The target is a methylated-DNA--[protein]-cysteine S-methyltransferase from Lactobacillaceae: MAYYEYESPLGTIGMTSKGDYLTSLYFVDQKEGQEIVEARQLTRPIKAAIQWLDLYFAGEDPNAVVVPLDLAVTNFRQRVLAVVAQVPYGKRISYGDISQALQADVSEPKNFSQAVGGAVGHNPILLIVPCHRIVGSDGSLTGYAGGLERKKWLLDFEAGKYERM

The starting binder is a 117-residue nanobody: QVQLVESGGGLVQSGDSLRLSCTASGRISSLLFVGWYRQAPGKRRELVADIYGLGIIVYADSVKGRFTISRDNTKDTVYLQMNSLKPEDTAVYYCNARDRDTFESYWGKGTQVTVSS

In silico complex, binder last:
């Protein structure tokens, strides 16, 4: 397990990796001391994440940078986060859209938006898995692991509304 | 309007391997995911494996370590390699995909896999 910190306009970002995969990306002020912070080490997945973050905060879509991810969550949550990971820069979808996208059987469609919300809220890899792009059907921001102020900033930033970079 | 065609099903013995293919009439790189479901007689359809964009893969617990999903975008084909088959893997296997933009669901007609003891 390796750890590295990245300074961003939104505060210090902590990242962890194991083997060839990024395992977490979070704002350090949102976490308690339960995180294992062994040694500061710059690994290949952390280097890729830094490149991704450099492009992102420069106002570019970092989609050309591949960051291998290991999402250590339940199977249902992995499916939700896999849909979230594909929401394009500058776009938004609703929790209901994700619920619809994961319906395998259309004969009895169900609204899983609450369970989807739980999965989105347990996203271990912020920004790269862009849970800030998931909003209520009415456009309400609802929640974000990094805080609603960061969520609003990220959405406005991706829309080109924020010029103080 | 994407059509999905499964192939590779058959009758095998316990412990054997089998490879299923699902070929799409359109580009699979433009789909949200492509995956496999299975349905045994009298049971509900269940997820076996999904492959998403960015290479994210999700397996059902019952098949982890035995089944491998992969895709070839140049052939618009998704494969399911099934190793160490068990009688409880007997089912009709359906290819499923979701449109990235509309979330429209596409289903193949299914291919039978039968594993005898």
């Amino acid at each position: 397990m390796a750890y590295y910190e990245y300074e961003s306009p939104l505060g210090t970002i902590g990242m962890t990796s194991k083997g060839d995969y990024l395992t977490s990306l979070y704002f350090v002020d949102q976490k308690e001391g339960q995180e294992i912070v062994e040694a500061r080490q710059l690994t290949r997945p952390i280097k890729a994440a830094i490149q991704w973050l450099d492009l992102y905060f420069a106002g570019e879509d970092p989609n050309a940078v591949v960051v291998p991810l290991d999402l250590a969550v339940t199977n249902f949550r992995q499916r939700v986060l896999a849909v979230v990971a594909q929401v394009p820069y500058g776009k938004r979808i609703s929790y209901g859209d994700i619920s619809q996208a994961l319906q395998a059987d259309v004969s009895e469609p169900k609204n899983f938006s609450q369970a989807v919300g739980g999965a989105v809220g347990h996203n271990p890899i912020l920004l790269i898995v862009p849970c800030h792009r998931i909003v209520g059907s009415d456009g309400s921001l609802t929640g974000y692991a990094g805080g609603l102020e960061r969520k609003k900033w990220l959405l406005d930033f991706e829309a080109g509304k924020y010029e103080r970079m | 309007q994407v059509q999905l065609v499964e192939s590779g099903g058959g009758l095998v013995q316990s412990g054997d391997s089998l490879r299923l293919s699902c070929t799409a009439s359109g580009r699979i790189s433009s789909l949200l995911f492509v995956g496999w479901y299975r349905q045994a007689p009298g049971k509900r359809r269940e997820l076996v494996a999904d492959i998403y964009g960015l290479g994210i893969i999700v397996y059902a617990d019952s098949v982890k370590g035995r089944f491998t999903i992969s895709r070839d975008n140049t052939k618009d084909t998704v494969y399911l390699q099934m190793n160490s088959l068990k009688p409880e893997d007997t089912a009709v296997y359906y290819c499923n995909a979701r449109d990235r933009d509309t979330f429209e669901s596409y289903w193949g007609k299914g291919t039978q896999v039968t594993v005898s003891s």

The site spans two largely helical stretches of the target, Asn75 to Gln86 and Asp97 to Leu102, and nearby loops. The binder's CDR2 lies along the first, with its Asp50 forming a salt bridge to target Arg79, while CDR3 meets the second. Numbering is sequential along each chain and follows no antibody scheme. All structures here are modelled, so read every effect on binding as a prediction, not a measurement.

What happens when the binder's CDR2 receives Asp50Arg and Tyr52His?

Prediction: The effect is strongly negative, and the variant has no reliable binding pose. Asp50 pairs with target Arg79, and Tyr52 rests against target Arg79 and Ala82. Arginine at 50 probably turns attraction into repulsion, though the histidine may contribute too.

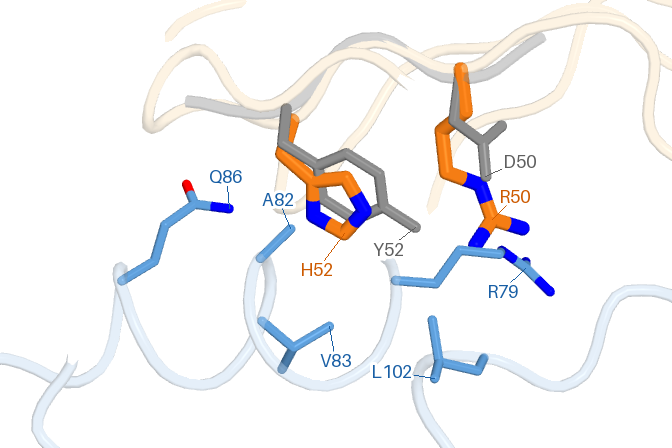
Asp50Arg and Tyr52His are overlaid on the earlier pose near target Arg79 and Ala82, with old side chains gray, new ones orange and target residues blue. These views use one predicted model apiece and draw its polar contacts as dashes; the text follows the consensus of the predictions, so the two can differ.

How do Ile56Leu and Val58Phe, also in CDR2, compare with the starting design?

Prediction: They underperform badly in silico, leaving no dependable pose. Ile56 touches target Ala82, while Val58 sits against target Asn75, Gln78 and Arg79. A phenyl ring may be too bulky for the valine's place, but neither replacement is tested alone.

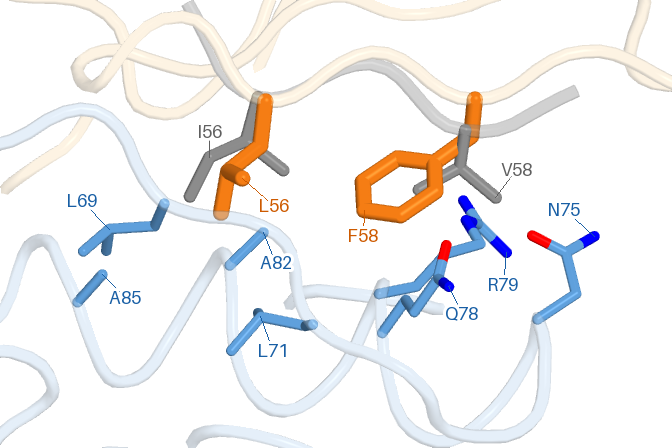
Ile56Leu and Val58Phe appear with target Asn75, Gln78, Arg79 and Ala82.

What follows from Phe33Ile in CDR1 together with Ile56Trp in CDR2?

Prediction: The modelled interface improves, and this becomes the best design so far. Where Ile56 meets only target Ala82, Trp56 also reaches Leu69, Leu71, Leu81, Ala85 and Val129, a nonpolar patch suited to a broad indole ring. Binder position 33 only grazes the target before and after.

Elsewhere, binder Arg45 gains a salt bridge to target Asp105, and binder Arg98 shifts its packing from target Ala101 to Ala104 while losing a hydrogen bond. The tryptophan is the likelier source of the gain, but both replacements are carried forward.

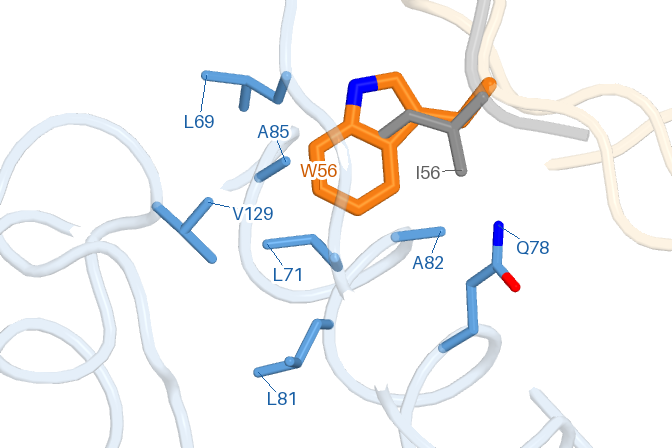
Ile56Trp is shown among target Leu69, Leu71, Leu81, Ala82, Ala85 and Val129.

How does this design respond to Leu32Tyr in CDR1 and Tyr52Gln in CDR2?

Prediction: The modelled interaction gets much weaker, with no trustworthy pose. Leu32 lies against target Gln86 and makes a backbone hydrogen bond to it, while Tyr52 covers target Arg79, Ala82 and Val83. Polar glutamine may suit that partly nonpolar surface poorly, or the new tyrosine may crowd its neighbours.

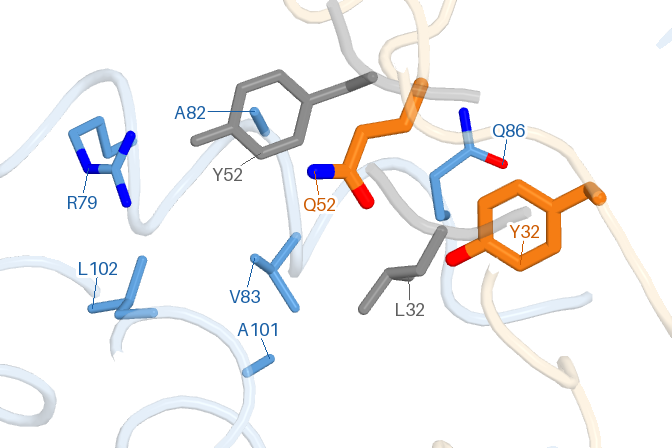
Leu32Tyr and Tyr52Gln are drawn beside target Arg79, Ala82, Val83 and Gln86.

What is the effect of Tyr52Val in CDR2 with Arg98Val in CDR3?

Prediction: The variant outperforms the best design so far in silico and takes its place. Val52 keeps the tyrosine's contacts with target Ala82 and Val83, trading Arg79 for Gln86. Arg98 hydrogen-bonds to the backbone of target Ala101 but also lies near the positive charge of target Arg79. Val98 simply nestles against Ala101, plausibly relieving repulsion.

Binder Ile33 now packs against target Ala101, binder Phe103 reaches target Ile93, and binder Tyr37 hydrogen-bonds to target Arg79. The salt bridge from binder Arg45 and two backbone hydrogen bonds to target Gln86 disappear. Both valines are kept, their separate contributions unknown.

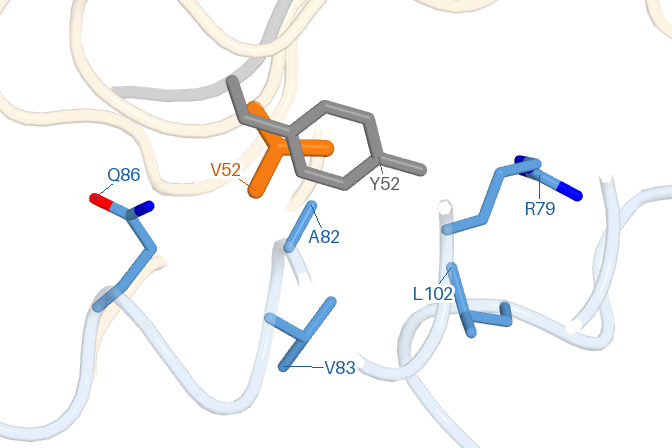
Tyr52Val is shown with target Arg79, Ala82, Val83 and Gln86.

What do Gly53Asn and Trp56Phe do in CDR2?

Prediction: The modelled interface deteriorates sharply. Asn53 adds packing against target Ala82 and Gln86, where glycine hardly makes contact. Phe56, however, gives up target Leu69, Leu71 and Ala85, settling against Gln78, Arg79 and Ala82. The smaller ring appears to leave the nonpolar patch uncovered, and a new hydrogen bond from binder Arg100 to target Gln86 does not compensate.

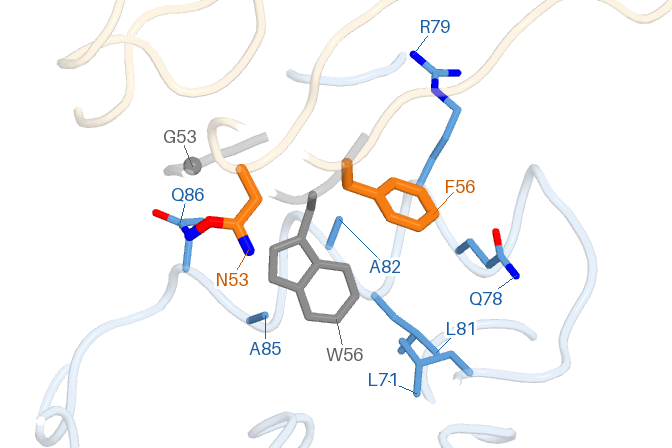
Gly53Asn and Trp56Phe appear near target Leu71, Gln78, Arg79, Ala82 and Gln86.

How does the CDR2 pair Trp56Ile and Val58Ile fare?

Prediction: It is expected to hurt binding. Ile56 retains only target Ala82 from the tryptophan's contacts. Ile58 keeps target Gln78 and Arg79 but loses Asn75, which also loses its hydrogen bond with binder Asp61. Both positions stay hydrophobic, which suggests that reach and shape matter as well.

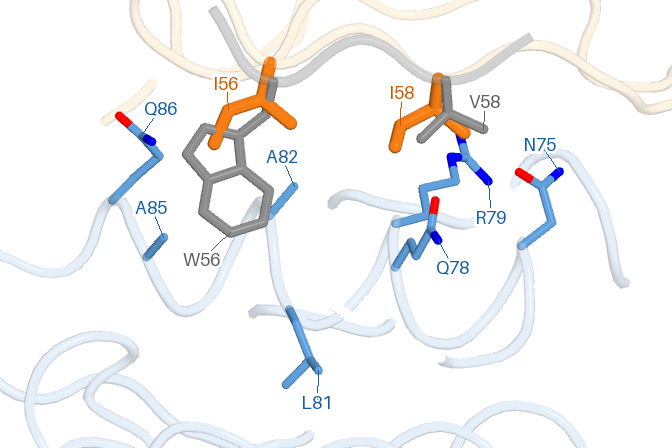
Trp56Ile and Val58Ile are drawn with target Asn75, Gln78, Arg79 and Ala82.

What comes of Ile33Trp in CDR1 and Leu54Phe in CDR2?

Prediction: The computed effect is very negative, and no convincing pose emerges. Ile33 fits against target Ala101, whereas Leu54 only brushes target Gln86. Position 33 accommodates phenylalanine in the starting design, but tryptophan may exceed the available room. The role of Phe54 is unresolved.

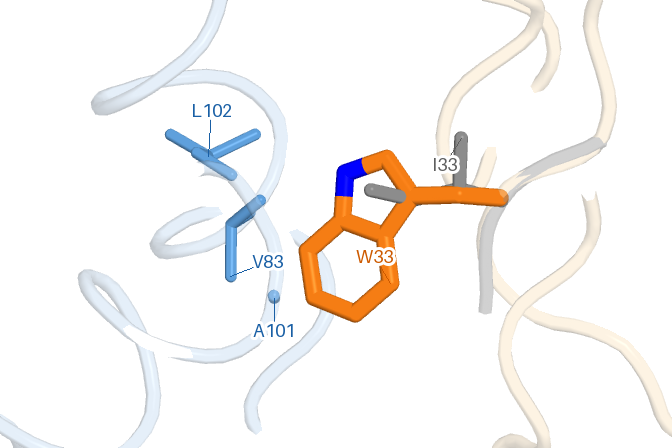
Ile33Trp is overlaid on the earlier pose beside target Val83, Ala101 and Leu102.

What if CDR2 takes Val52Gly and CDR3 takes Arg100Lys?

Prediction: The modelled interaction becomes far weaker, and the binder cannot be placed reliably. Glycine removes the side chain that meets target Ala82, Val83 and Gln86, and may loosen the loop. Arg100 barely reaches target Gln86 and lysine preserves its charge, so position 52 is the likelier cause.

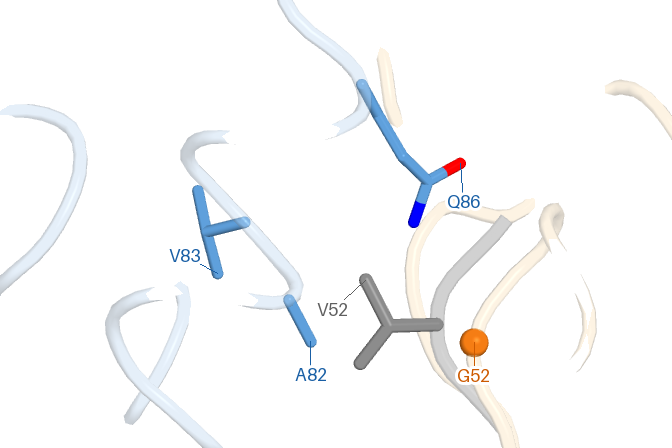
Val52Gly is shown against target Ala82, Val83 and Gln86.

What results from Trp56Ile and Val98Arg, which restore two starting residues?

Prediction: The variant underperforms by a wide margin in silico, with no settled pose. It removes the ring covering target Leu69, Leu71 and Ala85, and may put a positive charge back near target Arg79. The starting design does adopt a pose with both residues, so their effect probably depends on the binder residues around them.

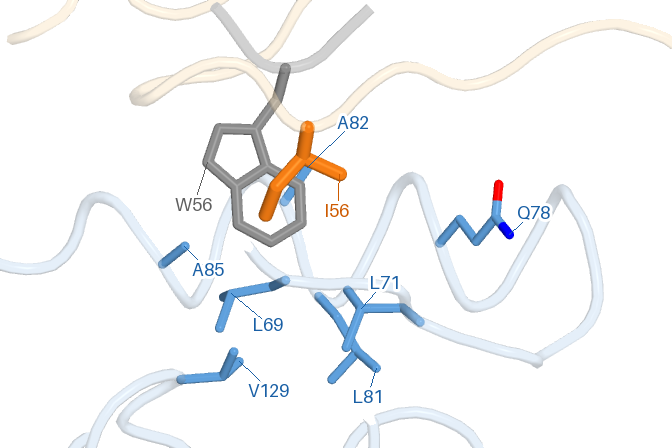
Trp56Ile appears with target Leu69, Leu71, Ala82 and Ala85.

How do the adjacent CDR3 replacements Thr102Val and Phe103Asn affect the design?

Prediction: They are expected to hurt greatly, and the pose becomes uncertain. Thr102 only skims target Gln100, but Phe103 lies across target Ile93, Asp97, Gln100 and Ala101. A small, polar asparagine probably cannot replace that broad contact.

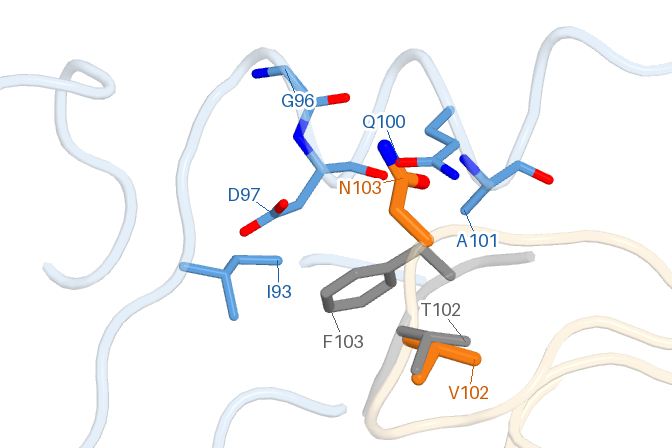
Thr102Val and Phe103Asn are laid onto the earlier pose near target Ile93, Asp97, Gln100 and Ala101.

What happens with Trp56Ile in CDR2 and Phe103Arg in CDR3?

Prediction: The modelled interface deteriorates severely, leaving no credible pose. The binder loses two aromatic rings, one beside target Leu69 and Leu71 and the other beside target Ile93 and Ala101. Isoleucine has less reach than tryptophan, and charged, flexible arginine is probably a poor substitute for phenylalanine.

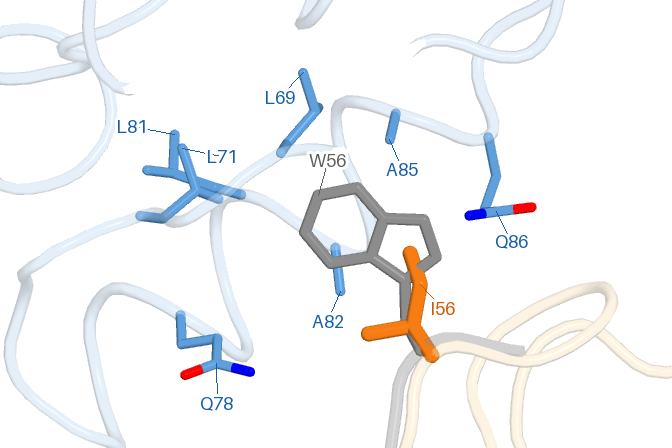
Trp56Ile is superimposed on the earlier pose with target Leu69, Leu71, Ala82 and Ala85.

How does Val52Asp in CDR2 combine with Arg100Met in CDR3?

Prediction: The effect on modelled binding is strongly negative, with no reliable pose. Aspartate would put a charge where valine touches target Ala82 and Val83, and burying an unpaired charge is generally costly. This seems more important than the faint contact between binder Arg100 and target Gln86.

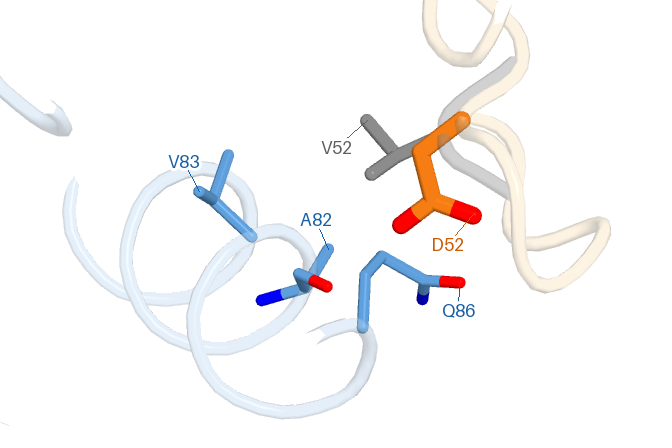
Val52Asp is overlaid on the earlier pose beside target Ala82, Val83 and Gln86.

What do Val58Leu in CDR2 and Val98Phe in CDR3 change?

Prediction: The modelled interaction weakens greatly, and no clear pose remains. Val58 sits against target Asn75, Gln78 and Arg79, and Val98 against target Ala101. Both replacements add nonpolar bulk, so crowding at either position is a reasonable inference.

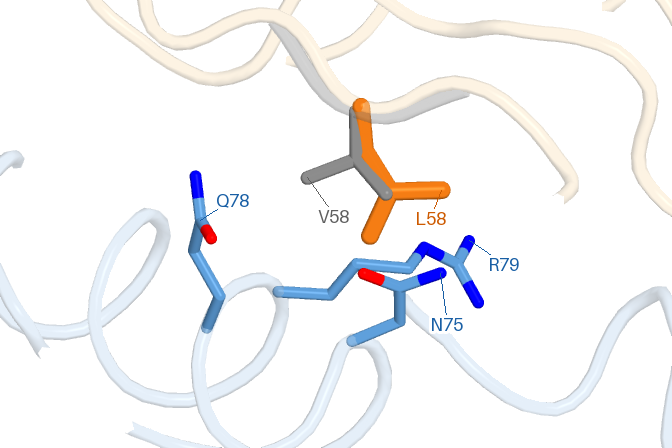
Val58Leu is laid onto the earlier pose with target Asn75, Gln78 and Arg79.

How does the binder fare with Arg100Gly and Phe103Trp in CDR3?

Prediction: In silico it underperforms heavily and lacks a dependable pose. Tryptophan stays aromatic but may not fit the phenylalanine's place against target Ile93, Asp97, Gln100 and Ala101. Glycine at 100 removes little direct contact, yet could make the loop too flexible.

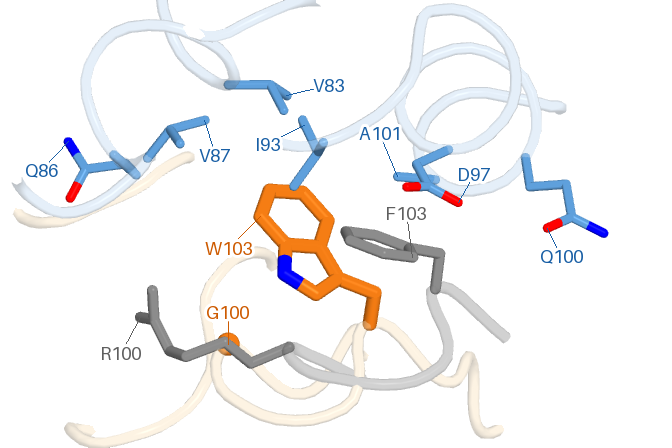
Arg100Gly and Phe103Trp are shown with target Gln86, Ile93, Asp97, Gln100 and Ala101.

What is the effect of Ile57Arg and Tyr59Val in CDR2?

Prediction: The effect is about neutral, and the replacements are not kept. Either residue at 57 only grazes target Gln78. Position 59 loses its backbone hydrogen bond to target Asn75, while binder Thr102 gains one to target Gln100. These changes may offset each other, and neither replaced side chain seems central to the interface.

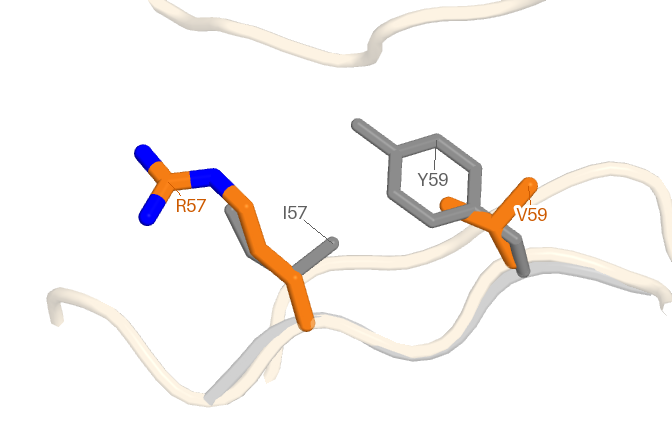
Ile57Arg and Tyr59Val appear with no target residue close enough to be drawn.

What follows from Val52Arg in CDR2 and Phe103Ile in CDR3?

Prediction: The pair is expected to hurt binding severely, and it yields no trustworthy pose. A long, positive side chain replaces the valine against target Ala82 and Val83, close to target Arg79. Isoleucine may also cover less of the surface around target Ile93 and Ala101 than phenylalanine does. Either could explain the loss.

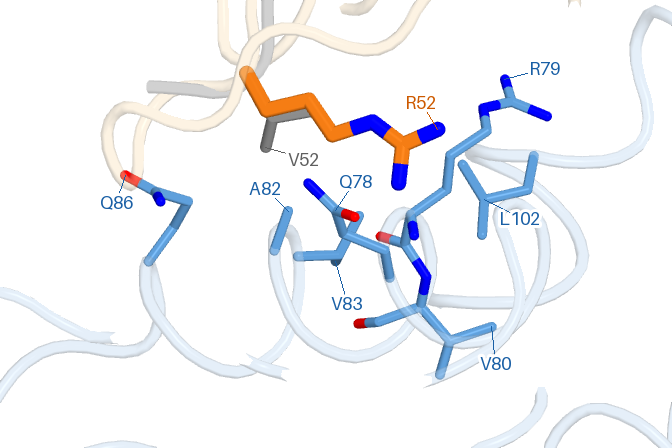
Val52Arg is overlaid on the earlier pose near target Arg79, Ala82, Val83 and Gln86.

The best design overall carries Phe33Ile, Tyr52Val, Ile56Trp and Arg98Val. It far outperforms the starting design in silico, and its interface is predicted with confidence.

Its sequence is: QVQLVESGGGLVQSGDSLRLSCTASGRISSLLIVGWYRQAPGKRRELVADIVGLGWIVYADSVKGRFTISRDNTKDTVYLQMNSLKPEDTAVYYCNAVDRDTFESYWGKGTQVTVSS

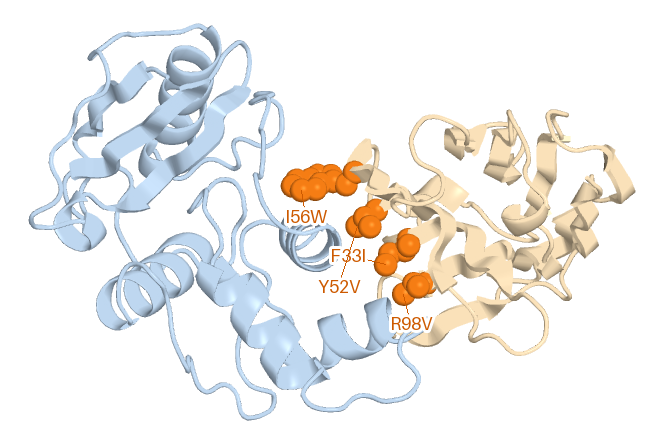
The whole final complex shows the target in pale blue and the binder in pale orange, with side chains that differ from the start as orange spheres.

Against this target, the predictions favor two aromatic anchors on the binder. Trp56 covers target Leu69, Leu71, Ala82 and Ala85, while Phe103 spans target Ile93, Asp97, Gln100 and Ala101. Around them, compact nonpolar binder residues are favored: Val52 against target Ala82, Val83 and Gln86, Val58 against target Asn75, Gln78 and Arg79, and Ile33 and Val98 against target Ala101. Polar contacts complete the modelled interface, with binder Asp50 and Tyr37 engaging target Arg79, binder Tyr59 and Asp61 engaging target Asn75, and binder Arg44 pairing with target Glu108. Binder positions 57 and 59 appear tolerant of change.

The predictions disfavor positive charge near target Arg79, smaller side chains at binder position 56, glycine or polar and charged replacements at 52, and extra bulk at 33, 58 or 98. Every variant that replaces Phe103 also fares poorly. Because all replacements come in pairs, each preference for a single position remains an inference.